# Redesigning a nanobody against an SCP-2 family sterol carrier protein

The target was an SCP-2 family sterol carrier protein from Amphritea.

Target sequence: MTDIQSLFAQMVGRFDSAAAAGLEAVFQYRLDEGDAYYAAISNGECTLGEGEHDEPSVTLLMDTETFKEVLDGETNGMQAFMAGRIRAEGDIMLATRLETLFPVS

Starting nanobody binder (numbered sequentially, like the target): QVKLEESGGGLVQAGRSLRLSCAASEHLSRLLIMGWFRQAPGKERESVAVILISNGRTSYADSVKGRFTISRDNAKKTLYLQMNSLKPEDTAVYYCAAIRPTYRQKVSWGQGTQVTVSS

All structures and binding outcomes described here were predicted from modeled complexes rather than measured.

## Round 1: Phenylalanine in place of Leu32

The binder's Leu32, in CDR1, rested against the target's helical residues Ile92, Met93 and Thr96. Relative to the starting design, phenylalanine here made the predicted interaction weaker, and the change was dropped.

The ring kept those contacts and reached the target's Phe81, but CDR3 lost a salt bridge to target Glu89 and a backbone hydrogen bond to Ala88. The extra bulk probably disturbed the fit of that loop.

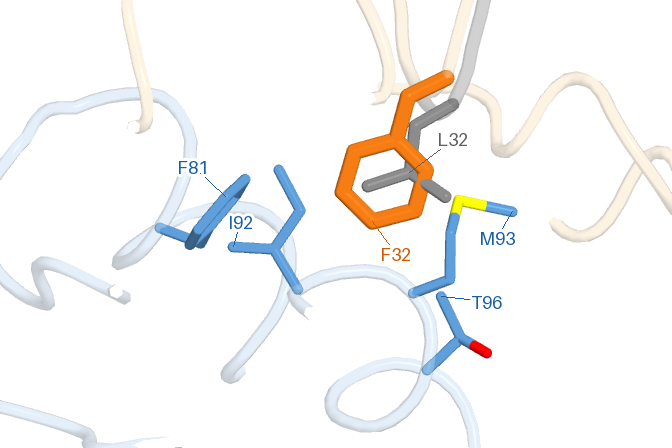
Phenylalanine (orange) in place of binder Leu32 (gray), with target Phe81, Ile92, Met93 and Thr96 in blue. Throughout, dashed lines are the polar contacts of just the one model drawn; the text counts only contacts that most of the models share.

## Round 2: Phenylalanine in place of Thr58

The binder's Thr58, in CDR2, only grazed the target's Met78. Introducing phenylalanine left the predicted affinity about the same, so the starting design was retained.

The ring made equally little contact, suggesting that this side chain lay at the margin of the interface. Binder Ser59 lost a backbone hydrogen bond to target Gln79 at no evident cost.

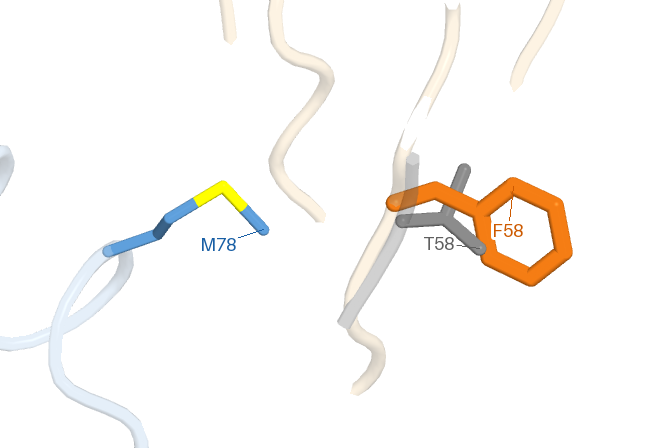
Phenylalanine in place of binder Thr58, near target Met78.

## Round 3: Valine in place of Leu32

Valine shortened the binder side chain that lay against the target's Ile92, Met93 and Thr96. For this variant, the predicted affinity improved, and it became the best design so far.

Val32 still touched Ile92 and Met93 but no longer Thr96, while neighboring Ile33 gained contact with the target's Met78. Binder Ser47 and Ser59 each gave up an interaction with target Gln79. Together with round 1, this suggested that a compact hydrophobic residue let CDR1 settle more comfortably against the helices.

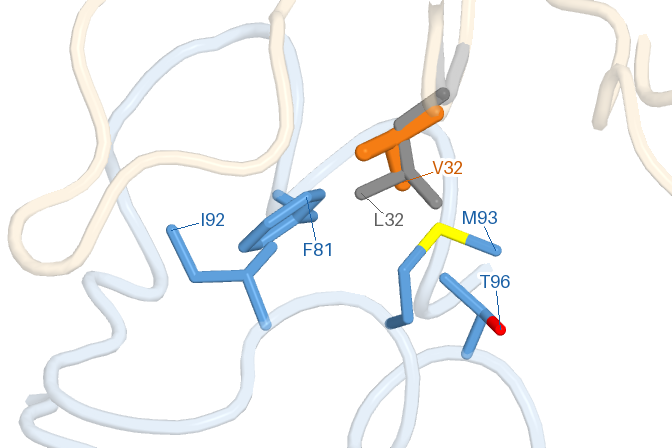
Valine in place of binder Leu32, beside target Phe81, Ile92, Met93 and Thr96.

## Round 4: Isoleucine in place of Val50, glutamate in place of Arg57, lysine in place of Arg104

The binder's Val50 contacted the target's Met78, Gln79 and Met82, while Arg57 and Arg104 formed salt bridges with target Glu99 and Glu89, respectively. Relative to the best design so far, these changes made the modeled interaction much weaker and were discarded.

Ile50 kept the same partners, but Glu57 placed a negative charge near Glu99, and Lys104 touched Glu89 without forming a salt bridge. Poorer charge pairing was a plausible cause, although no change was tested alone.

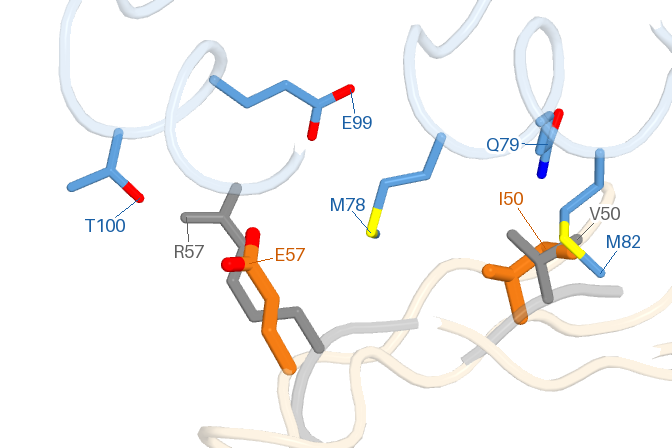
Isoleucine in place of binder Val50 and glutamate in place of Arg57, with target Met78, Gln79, Met82 and Glu99.

## Round 5: Asparagine in place of Val32, isoleucine in place of Leu52, glycine in place of Thr102

The binder's Val32 contacted the target's Ile92 and Met93, Leu52 lay against Met78 and Thr96, and Thr102 brushed Gly90 and Ile92. Introducing the three changes sharply lowered the predicted affinity, and none was kept.

The variant could not be placed reliably on the target. A polar amide facing hydrophobic residues, or a more flexible CDR3, might have contributed.

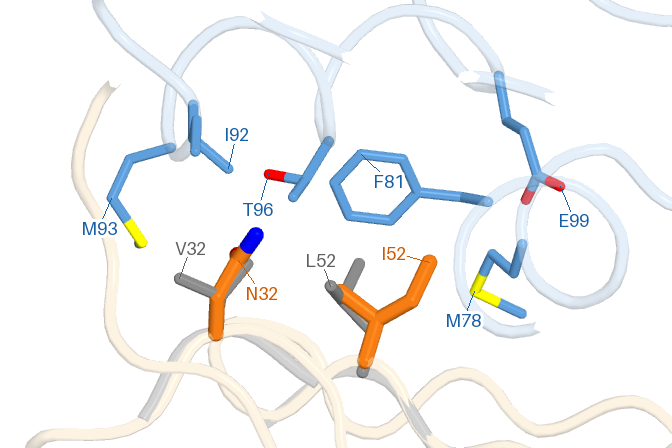
Asparagine in place of binder Val32 and isoleucine in place of Leu52, overlaid on the earlier pose near target Met78, Ile92, Met93 and Thr96.

## Round 6: Threonine in place of Val32, proline in place of Ile33, histidine in place of Tyr103

The binder's Val32 and Ile33 covered a hydrophobic patch formed by the target's Met78, Phe81, Met82, Ile92 and Met93. Binder Tyr103 rested on target Glu89 and Gly90. For this variant, the computed affinity declined steeply, and it was set aside.

No dependable binding arrangement emerged. Threonine added polarity and proline could have distorted CDR1, but their effects could not be separated from that of histidine.

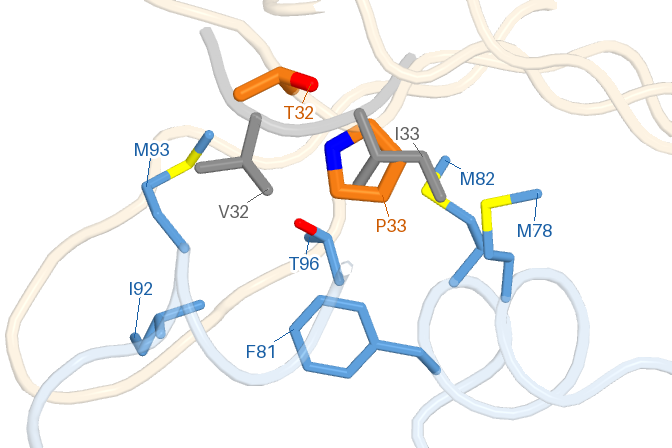
Threonine in place of binder Val32 and proline in place of Ile33, with target Met78, Phe81, Met82, Ile92 and Met93.

## Round 7: Methionine in place of Gln105

The side chain of the binder's Gln105, in CDR3, lay against the target's Phe81 and hydrogen-bonded to the backbone of Phe81, Ile86 and Ala88. Its own backbone also paired with Ala88. Relative to the best design so far, methionine made the predicted interaction far weaker and was rejected.

The model no longer gave a trustworthy complex. Methionine has a similar size but lacks the amide, so those side-chain hydrogen bonds probably anchored the loop.

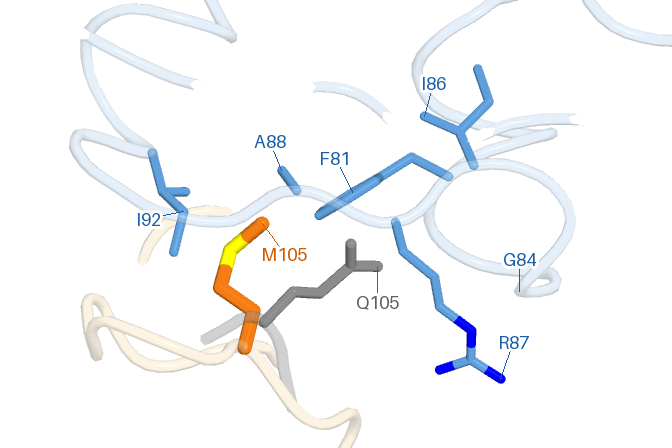
Methionine in place of binder Gln105, with target Phe81, Ile86 and Ala88.

## Round 8: Glycine in place of Ser59

The binder's Ser59, in CDR2, touched and hydrogen-bonded to the target's Asn76 and Gln79. Introducing glycine lowered the predicted affinity, so serine stayed.

Gly59 made only marginal contact, and binder Tyr60 lost its backbone hydrogen bond to Gln79. A new bond from binder Ser47 to Gln79 apparently could not compensate for removing the hydroxyl at this polar edge.

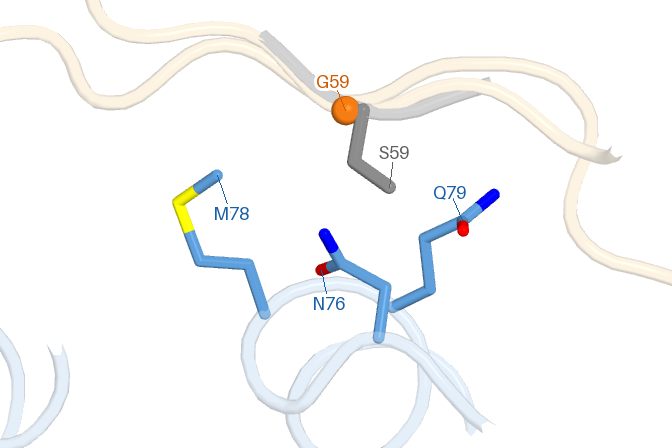
Glycine in place of binder Ser59, near target Asn76, Met78 and Gln79.

## Round 9: Asparagine in place of Tyr103

The binder's Tyr103, in CDR3, lay over the target's Glu89 and Gly90 and made a backbone hydrogen bond with Gly90. For the asparagine variant, the predicted affinity declined, and tyrosine was retained.

The backbone bond survived, but the packing disappeared, as did the contact between binder Ile33 and target Met78. Glycine leaves the target backbone exposed, and a broad ring probably covered it better than a small amide.

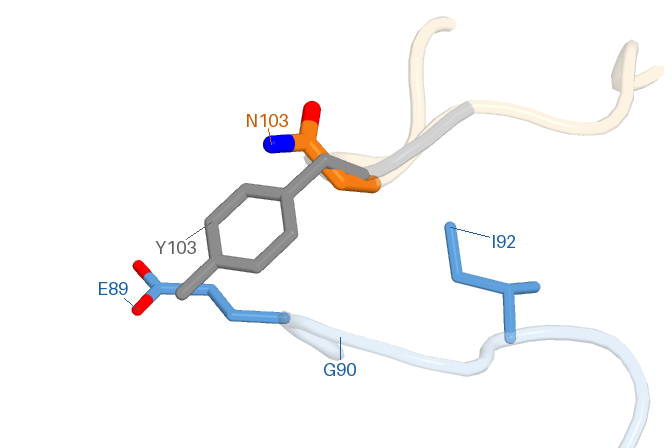
Asparagine in place of binder Tyr103, with target Glu89, Gly90 and Ile92.

## Round 10: Arginine in place of Leu52, threonine in place of Ser59, asparagine in place of Thr102

The binder's Leu52 contacted the target's Met78 and Thr96, Ser59 bonded to Asn76 and Gln79, and Thr102 lightly touched Gly90 and Ile92. Relative to the best design so far, the combination made the computed interaction much weaker and was abandoned.

The variant's position on the target was uncertain, leaving no contacts to explain the result. A charge beside Met78 was one possible liability.

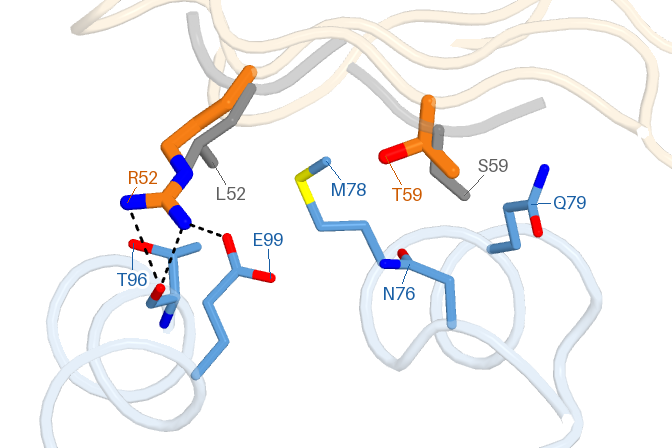
Arginine in place of binder Leu52 and threonine in place of Ser59, with target Asn76, Met78, Gln79 and Thr96.

## Round 11: Lysine in place of Gln105

The amide of the binder's Gln105 bonded to the backbone of the target's Phe81, Ile86 and Ala88. Introducing lysine greatly lowered the predicted affinity, and glutamine remained.

Lys105 still bonded to Phe81 and Ile86 and added contact with target Ile92, but its side chain no longer bonded to Ala88. Glutamine both donates and accepts hydrogen bonds, whereas lysine only donates and is costly to bury. With round 7, this pointed to a site suited to a neutral amide.

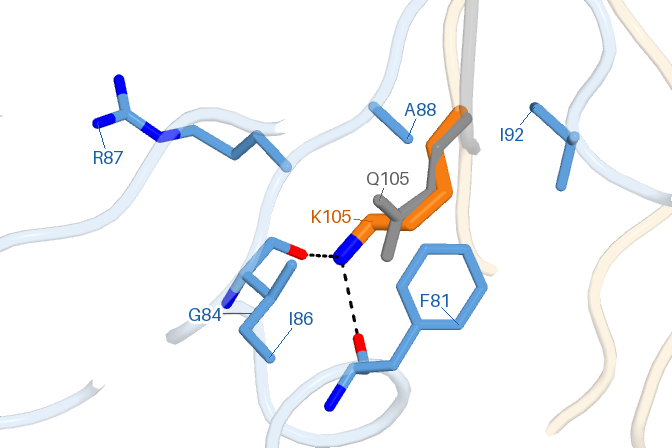
Lysine in place of binder Gln105, with target Phe81, Ile86, Ala88 and Ile92.

## Round 12: Phenylalanine in place of Val50

The binder's Val50, in CDR2, sat against the target helix bearing Met78, Gln79 and Met82. For the phenylalanine variant, the modeled affinity declined, so valine was kept.

The ring found no new partners, and binder Ser59 lost its hydrogen bond to target Asn76. Valine probably filled the available space already.

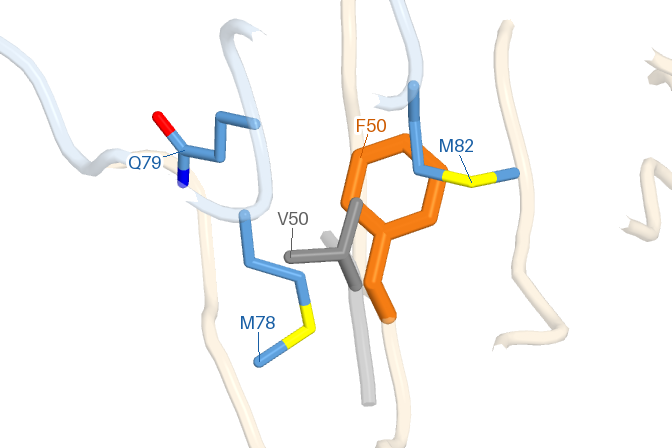
Phenylalanine in place of binder Val50, against target Met78, Gln79 and Met82.

## Round 13: Histidine in place of Leu52, valine in place of Ile99, aspartate in place of Val107

The binder's Leu52 touched the target's Met78 and Thr96, Ile99 contacted Phe81 and Met82, and Val107 grazed Met82. Relative to the best design so far, these changes made the predicted interaction far weaker and were dropped.

No credible complex was obtained. Trimming one side chain and introducing a charge near Met82 could have undermined hydrophobic packing, though histidine might also have contributed.

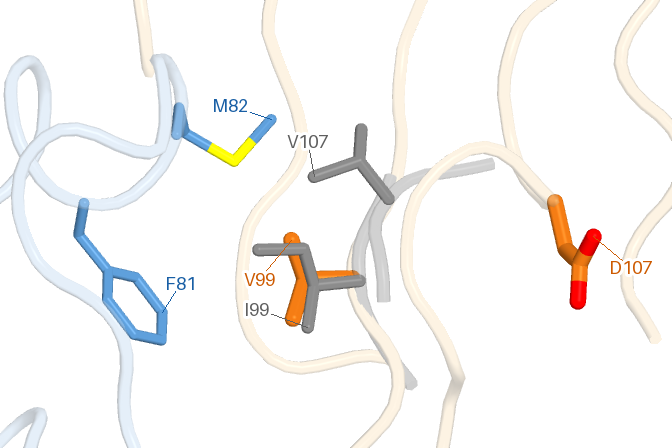
Valine in place of binder Ile99 and aspartate in place of Val107, overlaid on the earlier pose near target Phe81 and Met82.

## Round 14: Serine in place of Thr58

The binder's Thr58 made only glancing contact with the target's Met78. Introducing serine kept the predicted affinity roughly level, and the change was not adopted.

Serine touched Met78 just as lightly. Since both a larger and a smaller residue were tolerated, this side chain appeared to contribute little.

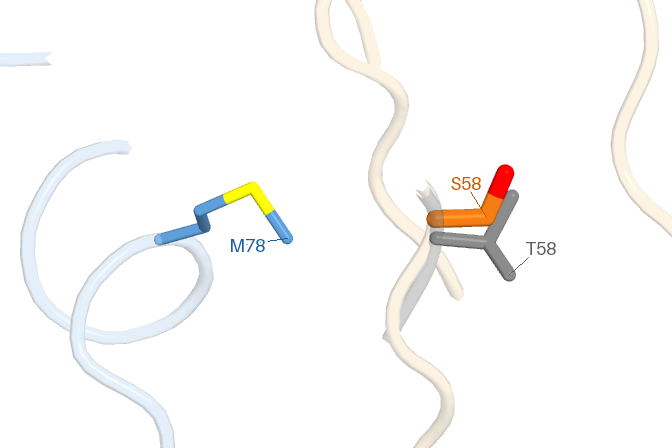
Serine in place of binder Thr58, near target Met78.

## Round 15: Arginine in place of Gly35, valine in place of Leu52, methionine in place of Arg104

The binder's Gly35 lay just within reach of the target's Met82, Leu52 contacted Met78 and Thr96, and Arg104 paired with Glu89. For this variant, the predicted affinity fell sharply, and it was discarded.

Its orientation on the target could not be established. Arginine might have crowded Met82, and methionine could not form a salt bridge, but neither explanation was tested separately.

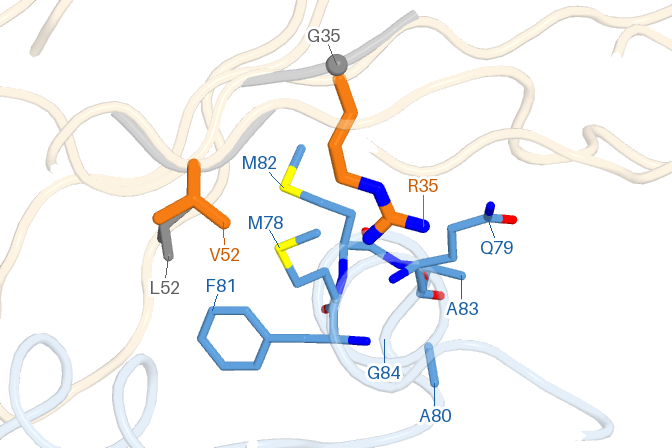
Arginine in place of binder Gly35 and valine in place of Leu52, overlaid on the earlier pose near target Met78, Phe81 and Met82.

## Round 16: Leucine in place of Pro101

The binder's Pro101, in CDR3, rested on the target's Met93. Relative to the best design so far, leucine made the predicted interaction weaker and was not retained.

Leu101 scarcely reached Met93. Binder Tyr103 lost its contact with target Glu89 and its backbone bond to Gly90, and binder Val32 lost contact with Ile92. These losses suggested that leucine shifted the loop unfavorably.

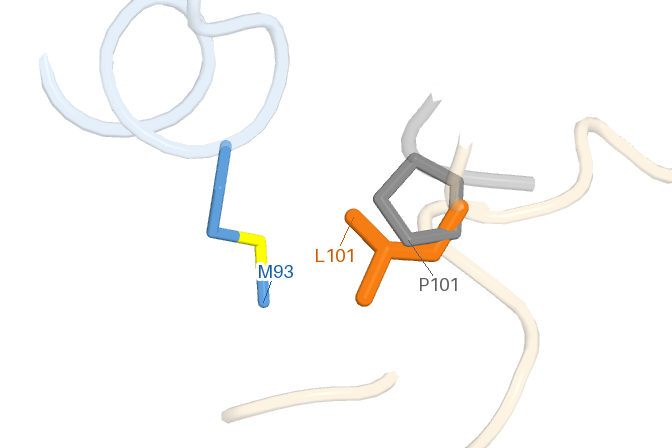
Leucine in place of binder Pro101, beside target Met93.

## Round 17: Methionine in place of Ile33, isoleucine in place of Leu52, arginine in place of Pro101

The binder's Ile33 contacted the target's Met78, Phe81 and Met82, Leu52 touched Met78 and Thr96, and Pro101 lay on Met93. Introducing these changes raised the predicted affinity, and all three were carried into the new best design so far.

Each replacement kept its predecessor's partners. In addition, binder Ser59 gained contact with target Met78, and binder Gln105 with Arg87 and Ala88. The interface seemed to fit more closely, although no single change could be credited. Evidently proline was not essential at position 101, and Ile52, also present in round 5, could be accommodated.

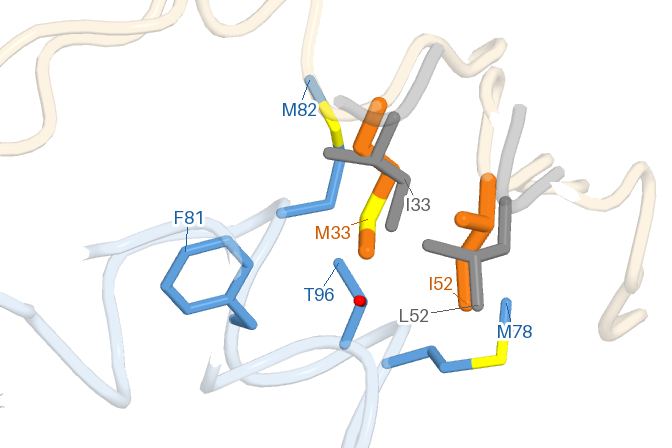
Methionine in place of binder Ile33 and isoleucine in place of Leu52, with target Met78, Phe81, Met82 and Thr96.

## Round 18: Threonine in place of Arg104

The binder's Arg104 lay against the target's Glu89 and formed a salt bridge with it. For the threonine variant, the predicted affinity declined steeply, so arginine stayed.

Thr104 only brushed the target's Ala88 and Ile92, and neighboring Tyr103 and Gln105 also lost packing along the Arg87 to Glu89 strand. Arginine's reach and charge probably held this stretch of CDR3 in place, consistent with rounds 4 and 15.

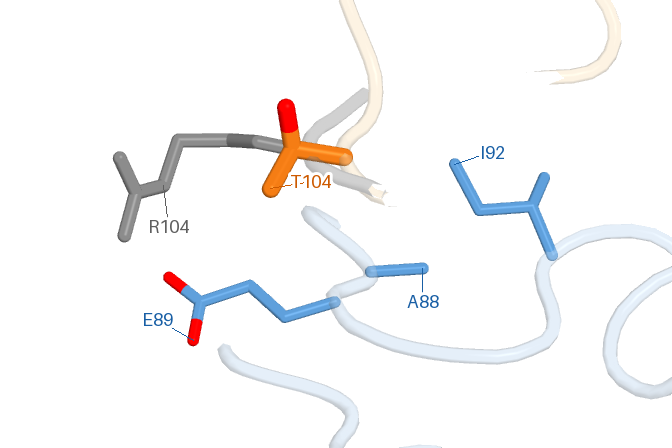
Threonine in place of binder Arg104, with target Ala88, Glu89 and Ile92.

## Round 19: Tyrosine in place of Ile52

The binder's Ile52, in CDR2, contacted the target's Met78 and Thr96. Relative to the best design so far, tyrosine made the predicted interaction neither clearly stronger nor weaker, and isoleucine was kept.

The ring retained both partners, and binder Arg57 gained contact with Met78. The site appeared to have room for an aromatic residue without rewarding it.

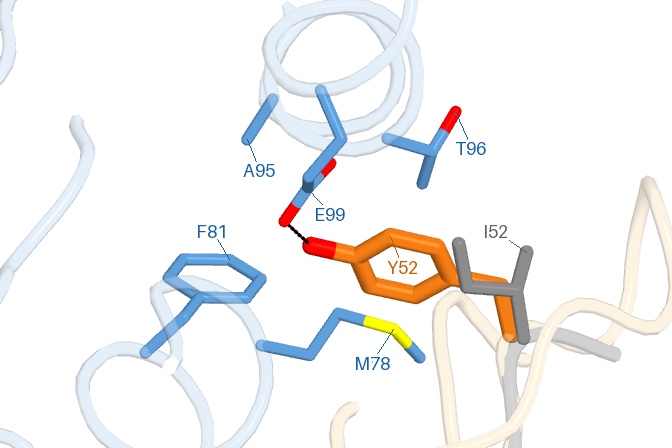
Tyrosine in place of binder Ile52, with target Met78, Phe81, Thr96 and Glu99.

## The resulting design and what the target favors

The best design overall came from round 17. It carried Val32, Met33, Ile52 and Arg101, had a confidently modeled interface, and was predicted to bind far better than the starting nanobody.

Final binder sequence: QVKLEESGGGLVQAGRSLRLSCAASEHLSRLVMMGWFRQAPGKERESVAVIIISNGRTSYADSVKGRFTISRDNAKKTLYLQMNSLKPEDTAVYYCAAIRRTYRQKVSWGQGTQVTVSS

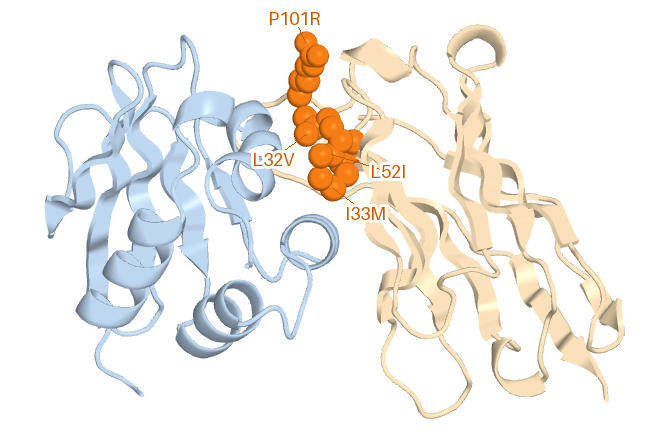
The final complex, with the target in pale blue, the binder in pale orange and the side chains that differ from the start as orange spheres.

The predictions favored close-fitting hydrophobic side chains over the target's Met78, Phe81, Met82, Ile92 and Met93. The binder supplied these through Val32, Met33, Phe37, Val50, Ile52 and Ile99. Compact residues suited positions 32 and 50, where phenylalanine was unfavorable, whereas position 52 accepted a ring and peripheral position 58 was indifferent to the changes tried.

Around that patch, the predictions favored precise polar partners: the amide of binder Gln105 for the target backbone at Phe81, Ile86 and Ala88, Arg104 for target Glu89, the ring of Tyr103 over Gly90, and the hydroxyl of Ser59 for Asn76 and Gln79. Binder Arg57 opposite target Glu99 also appeared worth keeping, although it was never changed alone. The models argued most strongly against replacing Gln105 or Arg104, and also against leucine at position 101. Combinations that put polar or charged groups on the hydrophobic patch, or an acid beside Glu99, were likewise predicted to bind poorly.